The target is a DUF7660 domain-containing protein from Bacillota, and the binder is an antibody Fv. The site combines aromatic and aliphatic side chains on helices with neighbouring loops rich in tyrosines and charged residues.

Target sequence: MKNEDLFELVNKVEDEDDFLDFINELSEDRIKSLQKKSSEDWENDTIEDFFERAHEWGVASKEGLRYYEKPQNPWKRCAQILYMGKIYE

Starting antibody: VH: QVQLVQSGAEVKKPGSSVKVSCKASGGNFRLFAISWVRQAPGQGLEYLGYILVVFEMTNYNEKFKGRVTITADKSTSTAYMELSSLRSEDTAVYYCARQAVGRRAWGNGLDVWGQGTMVTVSS VL: DVVMTQSPLSLPVTLGQPASISCRSSQSLVDSKGDNYLNWFQQRPGQSPRRLIYKASNRSSGVPDRFSGSGSGTDFTLKISRVEAEDVGVYYCMQGLERQATFGQGTKLEIK

The predicted pose of the binder on its target:
């Protein structure tokens, strides 16, 4: 099982096992990015930037956002925050 | 530069469906929220709904609930709006527009508009 | 439902003179951070709308500085300090606070 898009995976997270799978795929995607082989660019190129953007989006979206309804499932919410660490600019 | 290019004009019979496409170029499509707005001849703007692409979140104007479906295909950077059970009153220009996205841009309104797609519903 | 009410609906103006368009919402558009979720759009004849103003008072890139927005809460104003021929069109306010955005009726600006 490989090459499933992080976009698809983040939207499928429903439980702890799904979340752990997502973290693993996020890690693998970063490895590919460092080799210039990822099909989707990381907007945040350091550990510091990744966590800063994940935190910034997480705080900004804590009560929801215009067009974004915060999921009640905490595993999905956490996966979304981490995904935004990659792509939030 | 983000651009939105829509599919061409459609002529439809009452009771049928129409599906309008909105292809994005530039920017990160996954972060886009794509809204659909229509304008009947000589009338104002009417909001239909949106999709937030990254999380596939949709919301529809209650007036059209059950008749409108908004989807997105990230592989082609294209959003779609399908309106079913068409009536003569659905004759309008249909626009797609992007909600401003990114840091500090959320809430900044519809910053990029497509060229519009005329949908004519007539017997 | 947030109802947006514009006035006037028709605005004939002499070239070079100022113009002012009012927009009132049925509910406050201020969020918890103090931002006003009011946008202004211009639709020239035969064209798609274009955003002029976001968050009540911020001009979009490429919009001339003769356009300005003001107001807070429920009452907002779009001003054009000196109307030019290319300003002919319909102007809409829109609330962006709720997920279901709503537009004002539009104000048709014409040159006398």
């Amino acid at each position: 099982m490989k090459n499933e898009d992080l976009f698809e995976l983040v939207n499928k997270v429903e439980d702890e096992d799904d979340f752990l799978d997502f973290i693993n795929e996020l890690s693998e995607d970063r490895i590919k990015s460092l080799q210039k082989k990822s099909s989707e660019d990381w907007e945040n190129d350091t550990i510091e930037d990744f966590f800063e953007r994940a935190h910034e989006w997480g705080v900004a979206s804590k009560e929801g956002l215009r067009y974004y309804e915060k999921p009640q499932n905490p595993w999905k919410r956490c996966a979304q925050i981490l995904y935004m660490g990659k792509i939030y600019e | 530069q983000v651009q939105l290019v829509q599919s061409g004009a459609e002529v439809k019979k009452p009771g049928s469906s129409v599906k309008v496409s909105c292809k994005a170029s530039g920017g990160n499509f996954r972060l886009f929220a794509i809204s659909w707005v229509r304008q009947a001849p000589g009338q104002g703007l009417e909001y239909l709904g949106y999709i937030l692409v990254v999380f596939e979140m949709t919301n529809y104007n209650e007036k059209f609930k059950g008749r409108v479906t908004i989807t997105a295909d990230k592989s082609t950077s294209t959003a779609y709006m399908e309106l079913s059970s068409l009536r003569s009153e659905d004759t309008a220009v249909y626009y797609c527009a992007r909600q401003a996205v990114g840091r500090r841009a959320w809430g900044n309104g519809l910053d990029v508009w497509g060229q519009g797609t005329m949908v004519t519903v007539s017997s | 439902d947030v109802v947006m009410t514009q006035s006037p609906l028709s605005l004939p103006v002499t070239l070079g003179q100022p113009a002012s368009i009012s927009c009132r919402s049925s509910q406050s558009l201020v969020d918890s951070k103090g931002d006003n979720y009011l946008n202004w759009f211009q639709q020239r004849p035969g064209q798609s709308p274009r955003r002029l103003i976001y968050k009540a008072s911020n001009r979009s890139s490429g919009v001339p500085d003769r356009f300005s927005g003001s107001g807070s809460g429920t009452d907002f104003t779009l001003k054009i300090s000196r109307v030019e021929a290319e300003d002919v069109g319909v102007y809409y306010c829109m609330q962006g606070l709720e997920r279901q955005a709503t537009f004002g009726q539009g104000t048709k600006l014409e040159i006398k």

Numbering runs sequentially along each chain rather than by an antibody scheme. The target's helices present Phe7, Trp57, Tyr83 and Met84, while its loops supply Leu65 through Glu69, along with Tyr88 and Glu89. All structures and binding effects here are computed, not measured. Each step mutates the incumbent, the best design so far, and is compared with it.

Is there any binding penalty from changing heavy-chain tryptophan 106 to leucine? Yes, a penalty is predicted, and the starting design stays. Trp106, in CDR-H3, rests against the target's Leu65 and Arg66. The variant cannot be placed reliably on the target, so its contacts are unknown, but leucine may cover this loop less well than a broad aromatic ring.

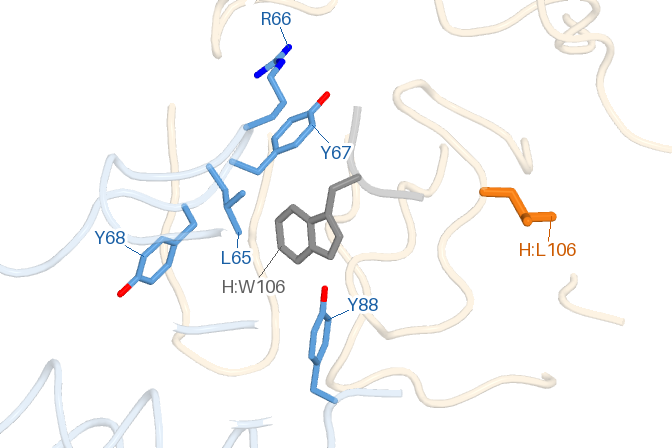
Heavy-chain tryptophan 106 to leucine is overlaid on the incumbent's pose near target Leu65 and Arg66, with the old side chain gray, the new one orange and target residues blue. Dashes in these pictures mark polar contacts in a single prediction; the description keeps to bonds found in a majority of the models.

Does heavy-chain tyrosine 50 to phenylalanine, together with light-chain glutamine 100 to tryptophan, strengthen the antibody's hold? No, predicted binding stays roughly where it was, and neither is kept. Phe50 still lies against target Tyr67 but lacks the hydroxyl that bonded to its backbone, which suggests that this bond is dispensable. Light-chain position 100 makes no consistent target contact with either side chain.

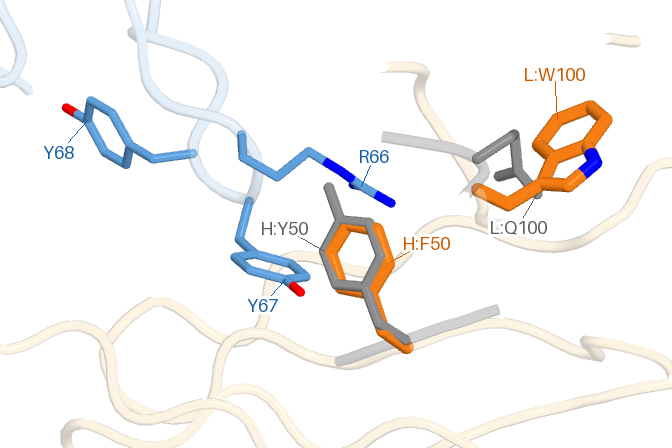
Heavy-chain tyrosine 50 to phenylalanine and light-chain glutamine 100 to tryptophan are shown with target Arg66, Tyr67 and Tyr68.

What do heavy-chain methionine 57 to glutamate and tryptophan 106 to isoleucine do to binding? They are predicted to impair it and are dropped. Met57 sits against target Tyr68 and Glu69, and the variant has no dependable pose. Glutamate might repel Glu69, while isoleucine removes the ring beside target Leu65, but the two effects cannot be separated.

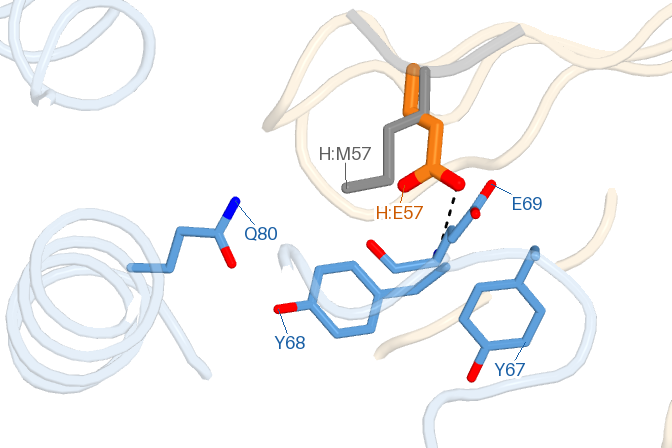
Heavy-chain methionine 57 to glutamate is shown near target Tyr68 and Glu69.

Do heavy-chain asparagine 28 to leucine and glycine 102 to isoleucine do anything to binding at all? Yes, they greatly weaken it in the prediction, so the incumbent stands. Asn28 only grazes target Glu43, Ile87 and Glu89, and Gly102 just brushes Tyr88. Greasy side chains may suit this acidic edge poorly, though without a trustworthy structure the cause remains open.

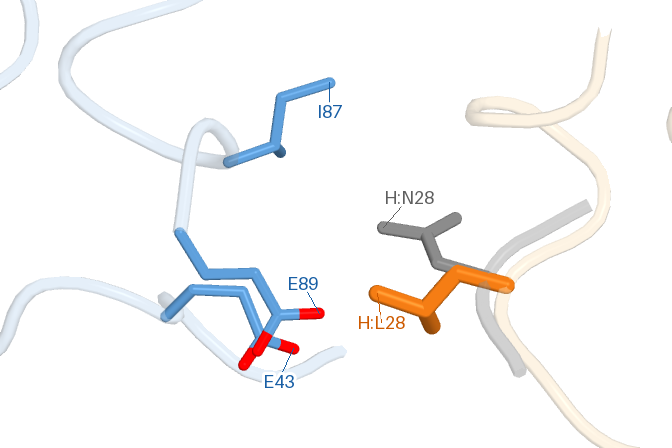
Heavy-chain asparagine 28 to leucine is shown with target Glu43, Ile87 and Glu89.

Is heavy-chain methionine 57 to phenylalanine, paired with heavy-chain arginine 103 to tryptophan, a gain, a loss or neutral? It is a large predicted loss and is discarded. Arg103 forms a salt bridge with target Glu56, lies against Arg53, Tyr88 and Glu89, and bonds backbone to backbone with Glu89. The variant's placement is uncertain. Tryptophan cannot supply that salt bridge, but the stiffer side chain at 57 may share the blame.

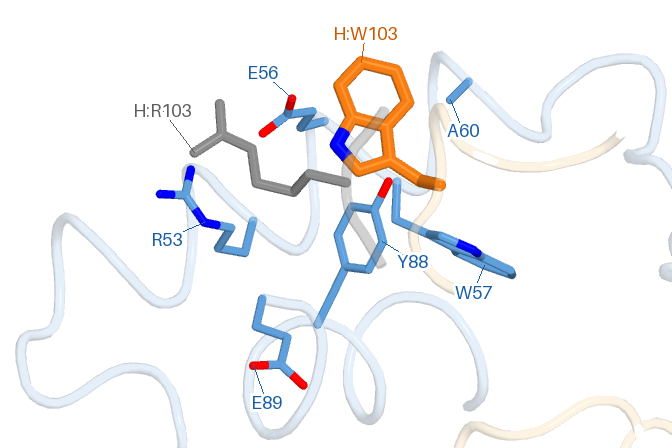
Heavy-chain arginine 103 to tryptophan is overlaid on the incumbent's pose among target Arg53, Glu56, Tyr88 and Glu89.

Does heavy-chain leucine 52 to tyrosine carry a binding penalty? Yes, a large one is predicted, and leucine stays. Leu52, in CDR-H2, nestles against target Tyr68. No reliable pose emerges for the variant, so it is only an inference that the longer, rigid ring fits badly beside the target's loop.

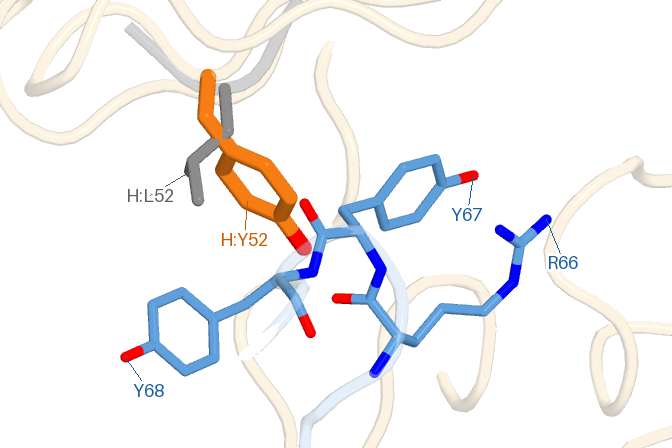
Heavy-chain leucine 52 to tyrosine is overlaid on the incumbent's pose beside target Arg66, Tyr67 and Tyr68.

Does light-chain arginine 99 to histidine tighten the grip on the target? No, modelled binding is about the same, and arginine is retained. This CDR-L3 arginine bonds to the backbone of target Tyr68 and touches Glu69, whereas histidine leans on Tyr67. Heavy-chain Leu52 gains contact with Tyr67 as heavy-chain Gln99 loses its hydrogen bond there, so the changes may cancel.

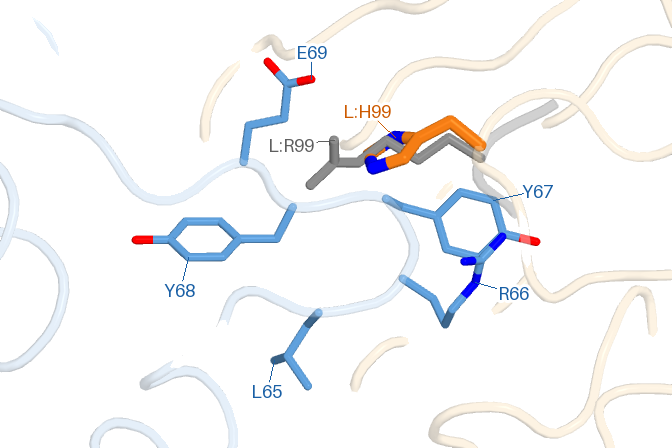
Light-chain arginine 99 to histidine is shown with target Tyr67, Tyr68 and Glu69.

How do heavy-chain valine 54 to leucine and leucine 110 to threonine affect binding? They impair predicted binding, and both are set aside. Val54 fits against target Tyr83 and Met84 while its backbone bonds to Asn11; Leu110 has no lasting target contact. The variant cannot be positioned with confidence. Leucine could crowd the helices, or threonine could unsettle CDR-H3 from within.

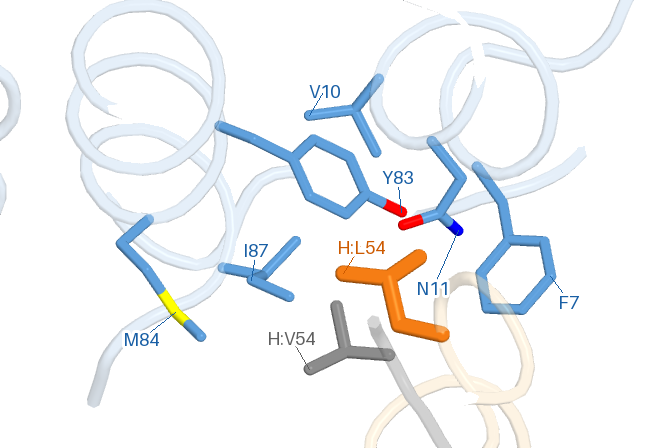
Heavy-chain valine 54 to leucine is overlaid on the incumbent's pose near target Asn11, Tyr83 and Met84.

Does heavy-chain glutamine 99 to glutamate make any difference to binding? Yes, it greatly strengthens predicted binding, and this variant becomes the incumbent. Glutamate keeps glutamine's packing and hydrogen bond with target Tyr67 and adds a salt bridge to Arg66. The likely benefit is a complementary charge with almost no change in shape. Elsewhere, heavy-chain Leu52 reaches target Tyr67, and heavy-chain Arg30 meets target Ile87 but also nears the like-charged Lys86.

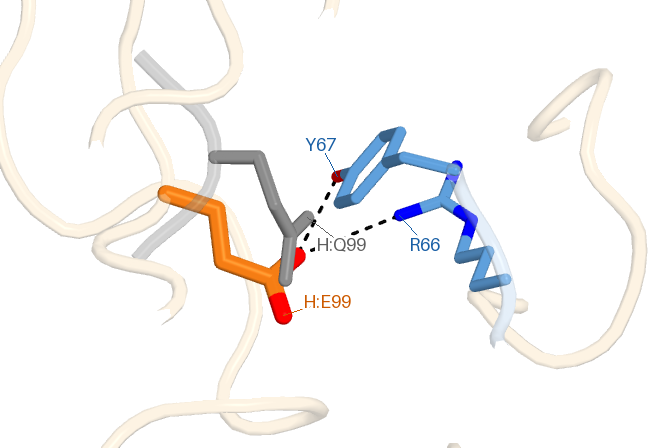
Heavy-chain glutamine 99 to glutamate is shown with target Arg66 and Tyr67.

Is there a binding cost to heavy-chain serine 35 to tryptophan? Yes, a cost is predicted, so serine stays. Ser35 scarcely reaches target Tyr67, while tryptophan presses on Arg66 and Tyr67 and hydrogen bonds to the latter. However, heavy-chain Glu99 loses its salt bridge and heavy-chain Tyr50 its bond to the Tyr67 backbone. The new contacts apparently displace something more valuable.

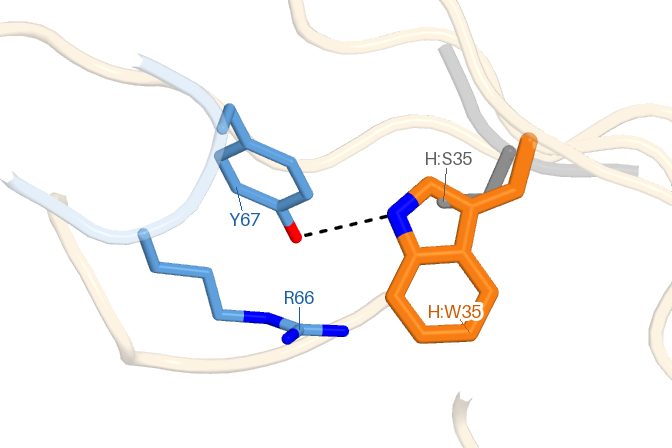
Heavy-chain serine 35 to tryptophan is shown beside target Arg66 and Tyr67.

Does heavy-chain glycine 102 to tryptophan strengthen the antibody's hold? No, computed binding gets weaker, and the mutation is dropped. Glycine only skims target Tyr88 and Glu89, and tryptophan makes real contact with Glu89. Yet heavy-chain Arg30 leaves target Ile87, and heavy-chain Leu31 and Val54 both leave Met84, suggesting that the bulky ring nudges the antibody off the helix.

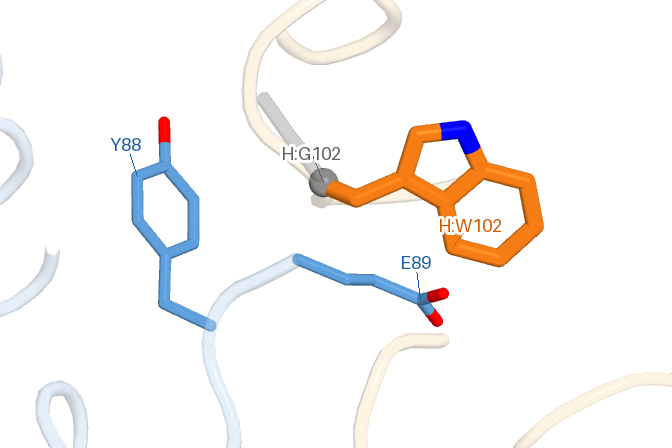
Heavy-chain glycine 102 to tryptophan is shown with target Tyr88 and Glu89.

What does heavy-chain leucine 52 to tyrosine do now that heavy-chain Glu99 is present? It again impairs predicted binding and is not kept. Tyrosine preserves leucine's contacts with target Tyr67 and Tyr68 and adds a hydrogen bond to Trp57. Around it, heavy-chain Tyr47 and Tyr50 gain bonds to target Arg66, but heavy-chain Tyr50 and Glu99 lose theirs to Tyr67, and light-chain Gly96 loses its bond to Arg66. Making room for the ring seems to force a poorer arrangement.

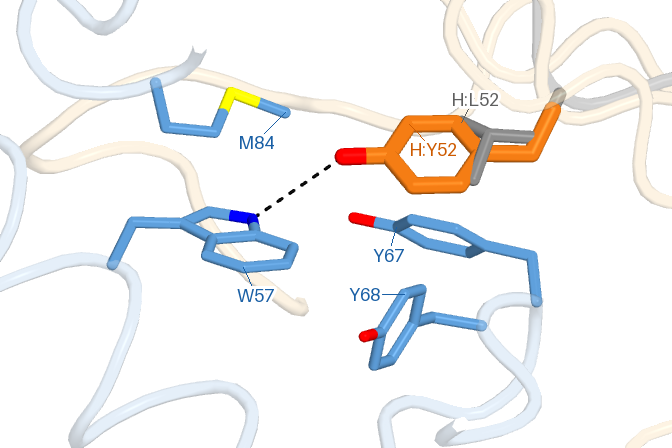
Heavy-chain leucine 52 to tyrosine is shown among target Trp57, Tyr67, Tyr68 and Met84.

Does heavy-chain tryptophan 106 to phenylalanine do anything to binding? Not really: the prediction is neutral, and tryptophan stays. In the incumbent, Trp106 touches target Leu65 and Tyr68; phenylalanine touches Leu65 and Tyr67. Target Arg66 gains a hydrogen bond with heavy-chain Tyr50 and loses one with light-chain Gly96. Given leucine's earlier penalty, an aromatic ring may be what counts here.

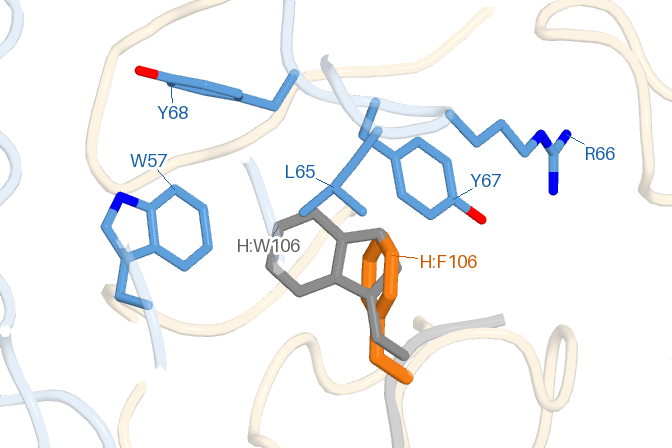
Heavy-chain tryptophan 106 to phenylalanine is shown near target Leu65, Tyr67 and Tyr68.

Is heavy-chain leucine 52 to valine a gain, a loss or neutral? It is a large predicted loss, so leucine remains. The shorter valine keeps target Tyr67 but no longer reaches Tyr68. Heavy-chain Val54 also loses target Met84, and heavy-chain Tyr50 shifts its hydrogen bond from the backbone of Tyr67 to that of Arg66. With tyrosine also disfavored, this position appears to need leucine's particular size and shape.

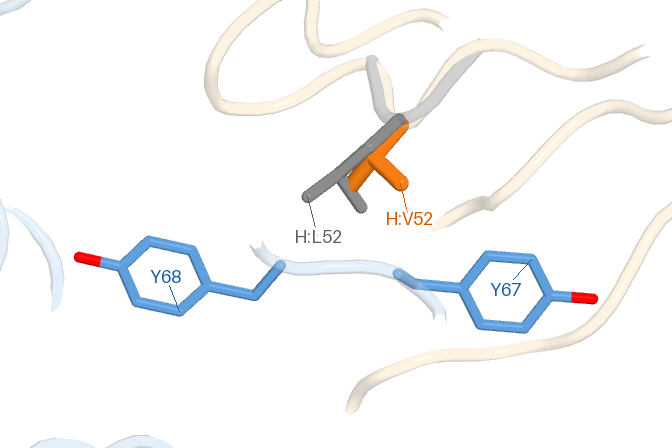
Heavy-chain leucine 52 to valine is shown with target Tyr67 and Tyr68.

Is there any penalty from heavy-chain asparagine 28 to aspartate plus arginine 30 to glutamate? None; the pair is a predicted bonus and joins the incumbent. Glu30 keeps arginine's contact with target Phe7 and its hydrogen bond to Tyr83, trades packing on Ile87 for Tyr83, and removes the positive charge near Lys86. That relief may explain the gain, since Asp28 brings a like charge close to target Glu43, but neither mutation is tested alone.

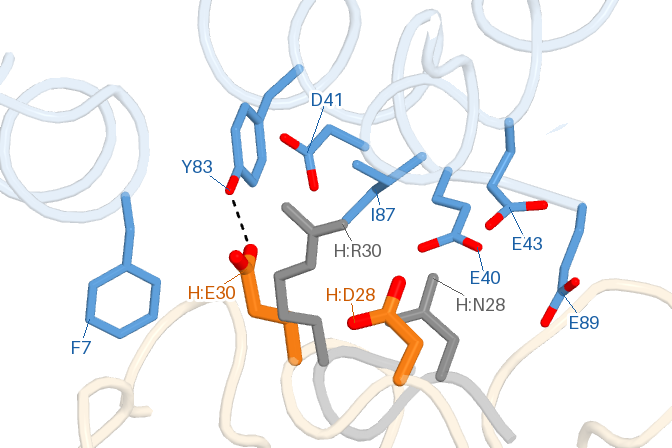
Heavy-chain arginine 30 to glutamate and asparagine 28 to aspartate are shown with target Phe7, Glu43, Tyr83 and Ile87.

Does heavy-chain glycine 102 to threonine strengthen the hold on the target? Yes, it strengthens predicted binding and is carried forward. Threonine settles against target Glu89, which glycine hardly reaches, although heavy-chain Val54 loses contact with Met84. A small polar side chain seems to fill this space with less disruption than tryptophan.

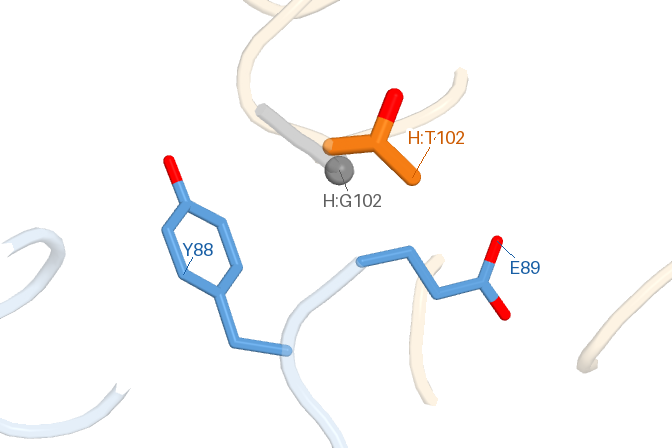
Heavy-chain glycine 102 to threonine is shown beside target Tyr88 and Glu89.

The best design overall carries four heavy-chain mutations: asparagine 28 to aspartate, arginine 30 to glutamate, glutamine 99 to glutamate and glycine 102 to threonine. It is predicted to bind far better than the start, and its interface is modelled with confidence.

Final antibody: VH: QVQLVQSGAEVKKPGSSVKVSCKASGGDFELFAISWVRQAPGQGLEYLGYILVVFEMTNYNEKFKGRVTITADKSTSTAYMELSSLRSEDTAVYYCAREAVTRRAWGNGLDVWGQGTMVTVSS VL: DVVMTQSPLSLPVTLGQPASISCRSSQSLVDSKGDNYLNWFQQRPGQSPRRLIYKASNRSSGVPDRFSGSGSGTDFTLKISRVEAEDVGVYYCMQGLERQATFGQGTKLEIK

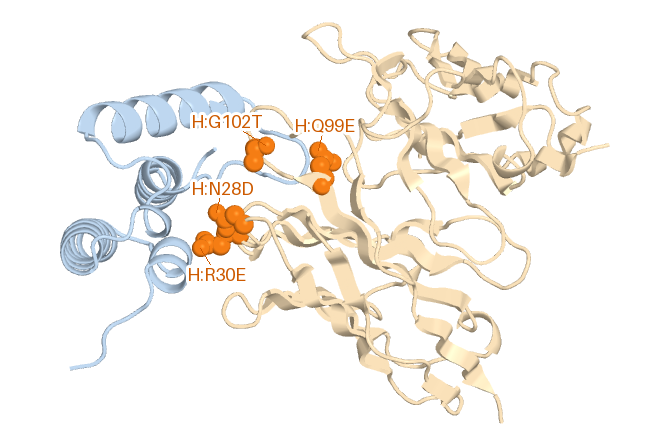
The whole final complex is shown with the target pale blue, the antibody pale orange and side chains that differ from the start as orange spheres.

Against this target, the predictions favor a close fit around its Tyr67 and Tyr68: leucine at heavy-chain 52, an aromatic ring at heavy-chain 106 and glutamate at heavy-chain 99. That glutamate gives the largest predicted gain, although the final model retains its Tyr67 contacts without the Arg66 salt bridge. The light chain holds the same loop through backbone bonds to Arg66 and a salt bridge from its Arg99 to target Glu69.

On the helices, heavy-chain Leu31, Val54 and Phe55 supply hydrophobic contact, though only position 54 is varied, and only in a pair. Toward the edge, the predictions favor acidic residues at heavy-chain 28 and 30 taken together, a small polar threonine at 102, and probably arginine at 103 facing target Glu56. They disfavor bulky rings at heavy-chain 35, 52 and 102, a shorter side chain at 52, an aliphatic one at 106, and added contacts that come at the expense of the network around target Tyr67.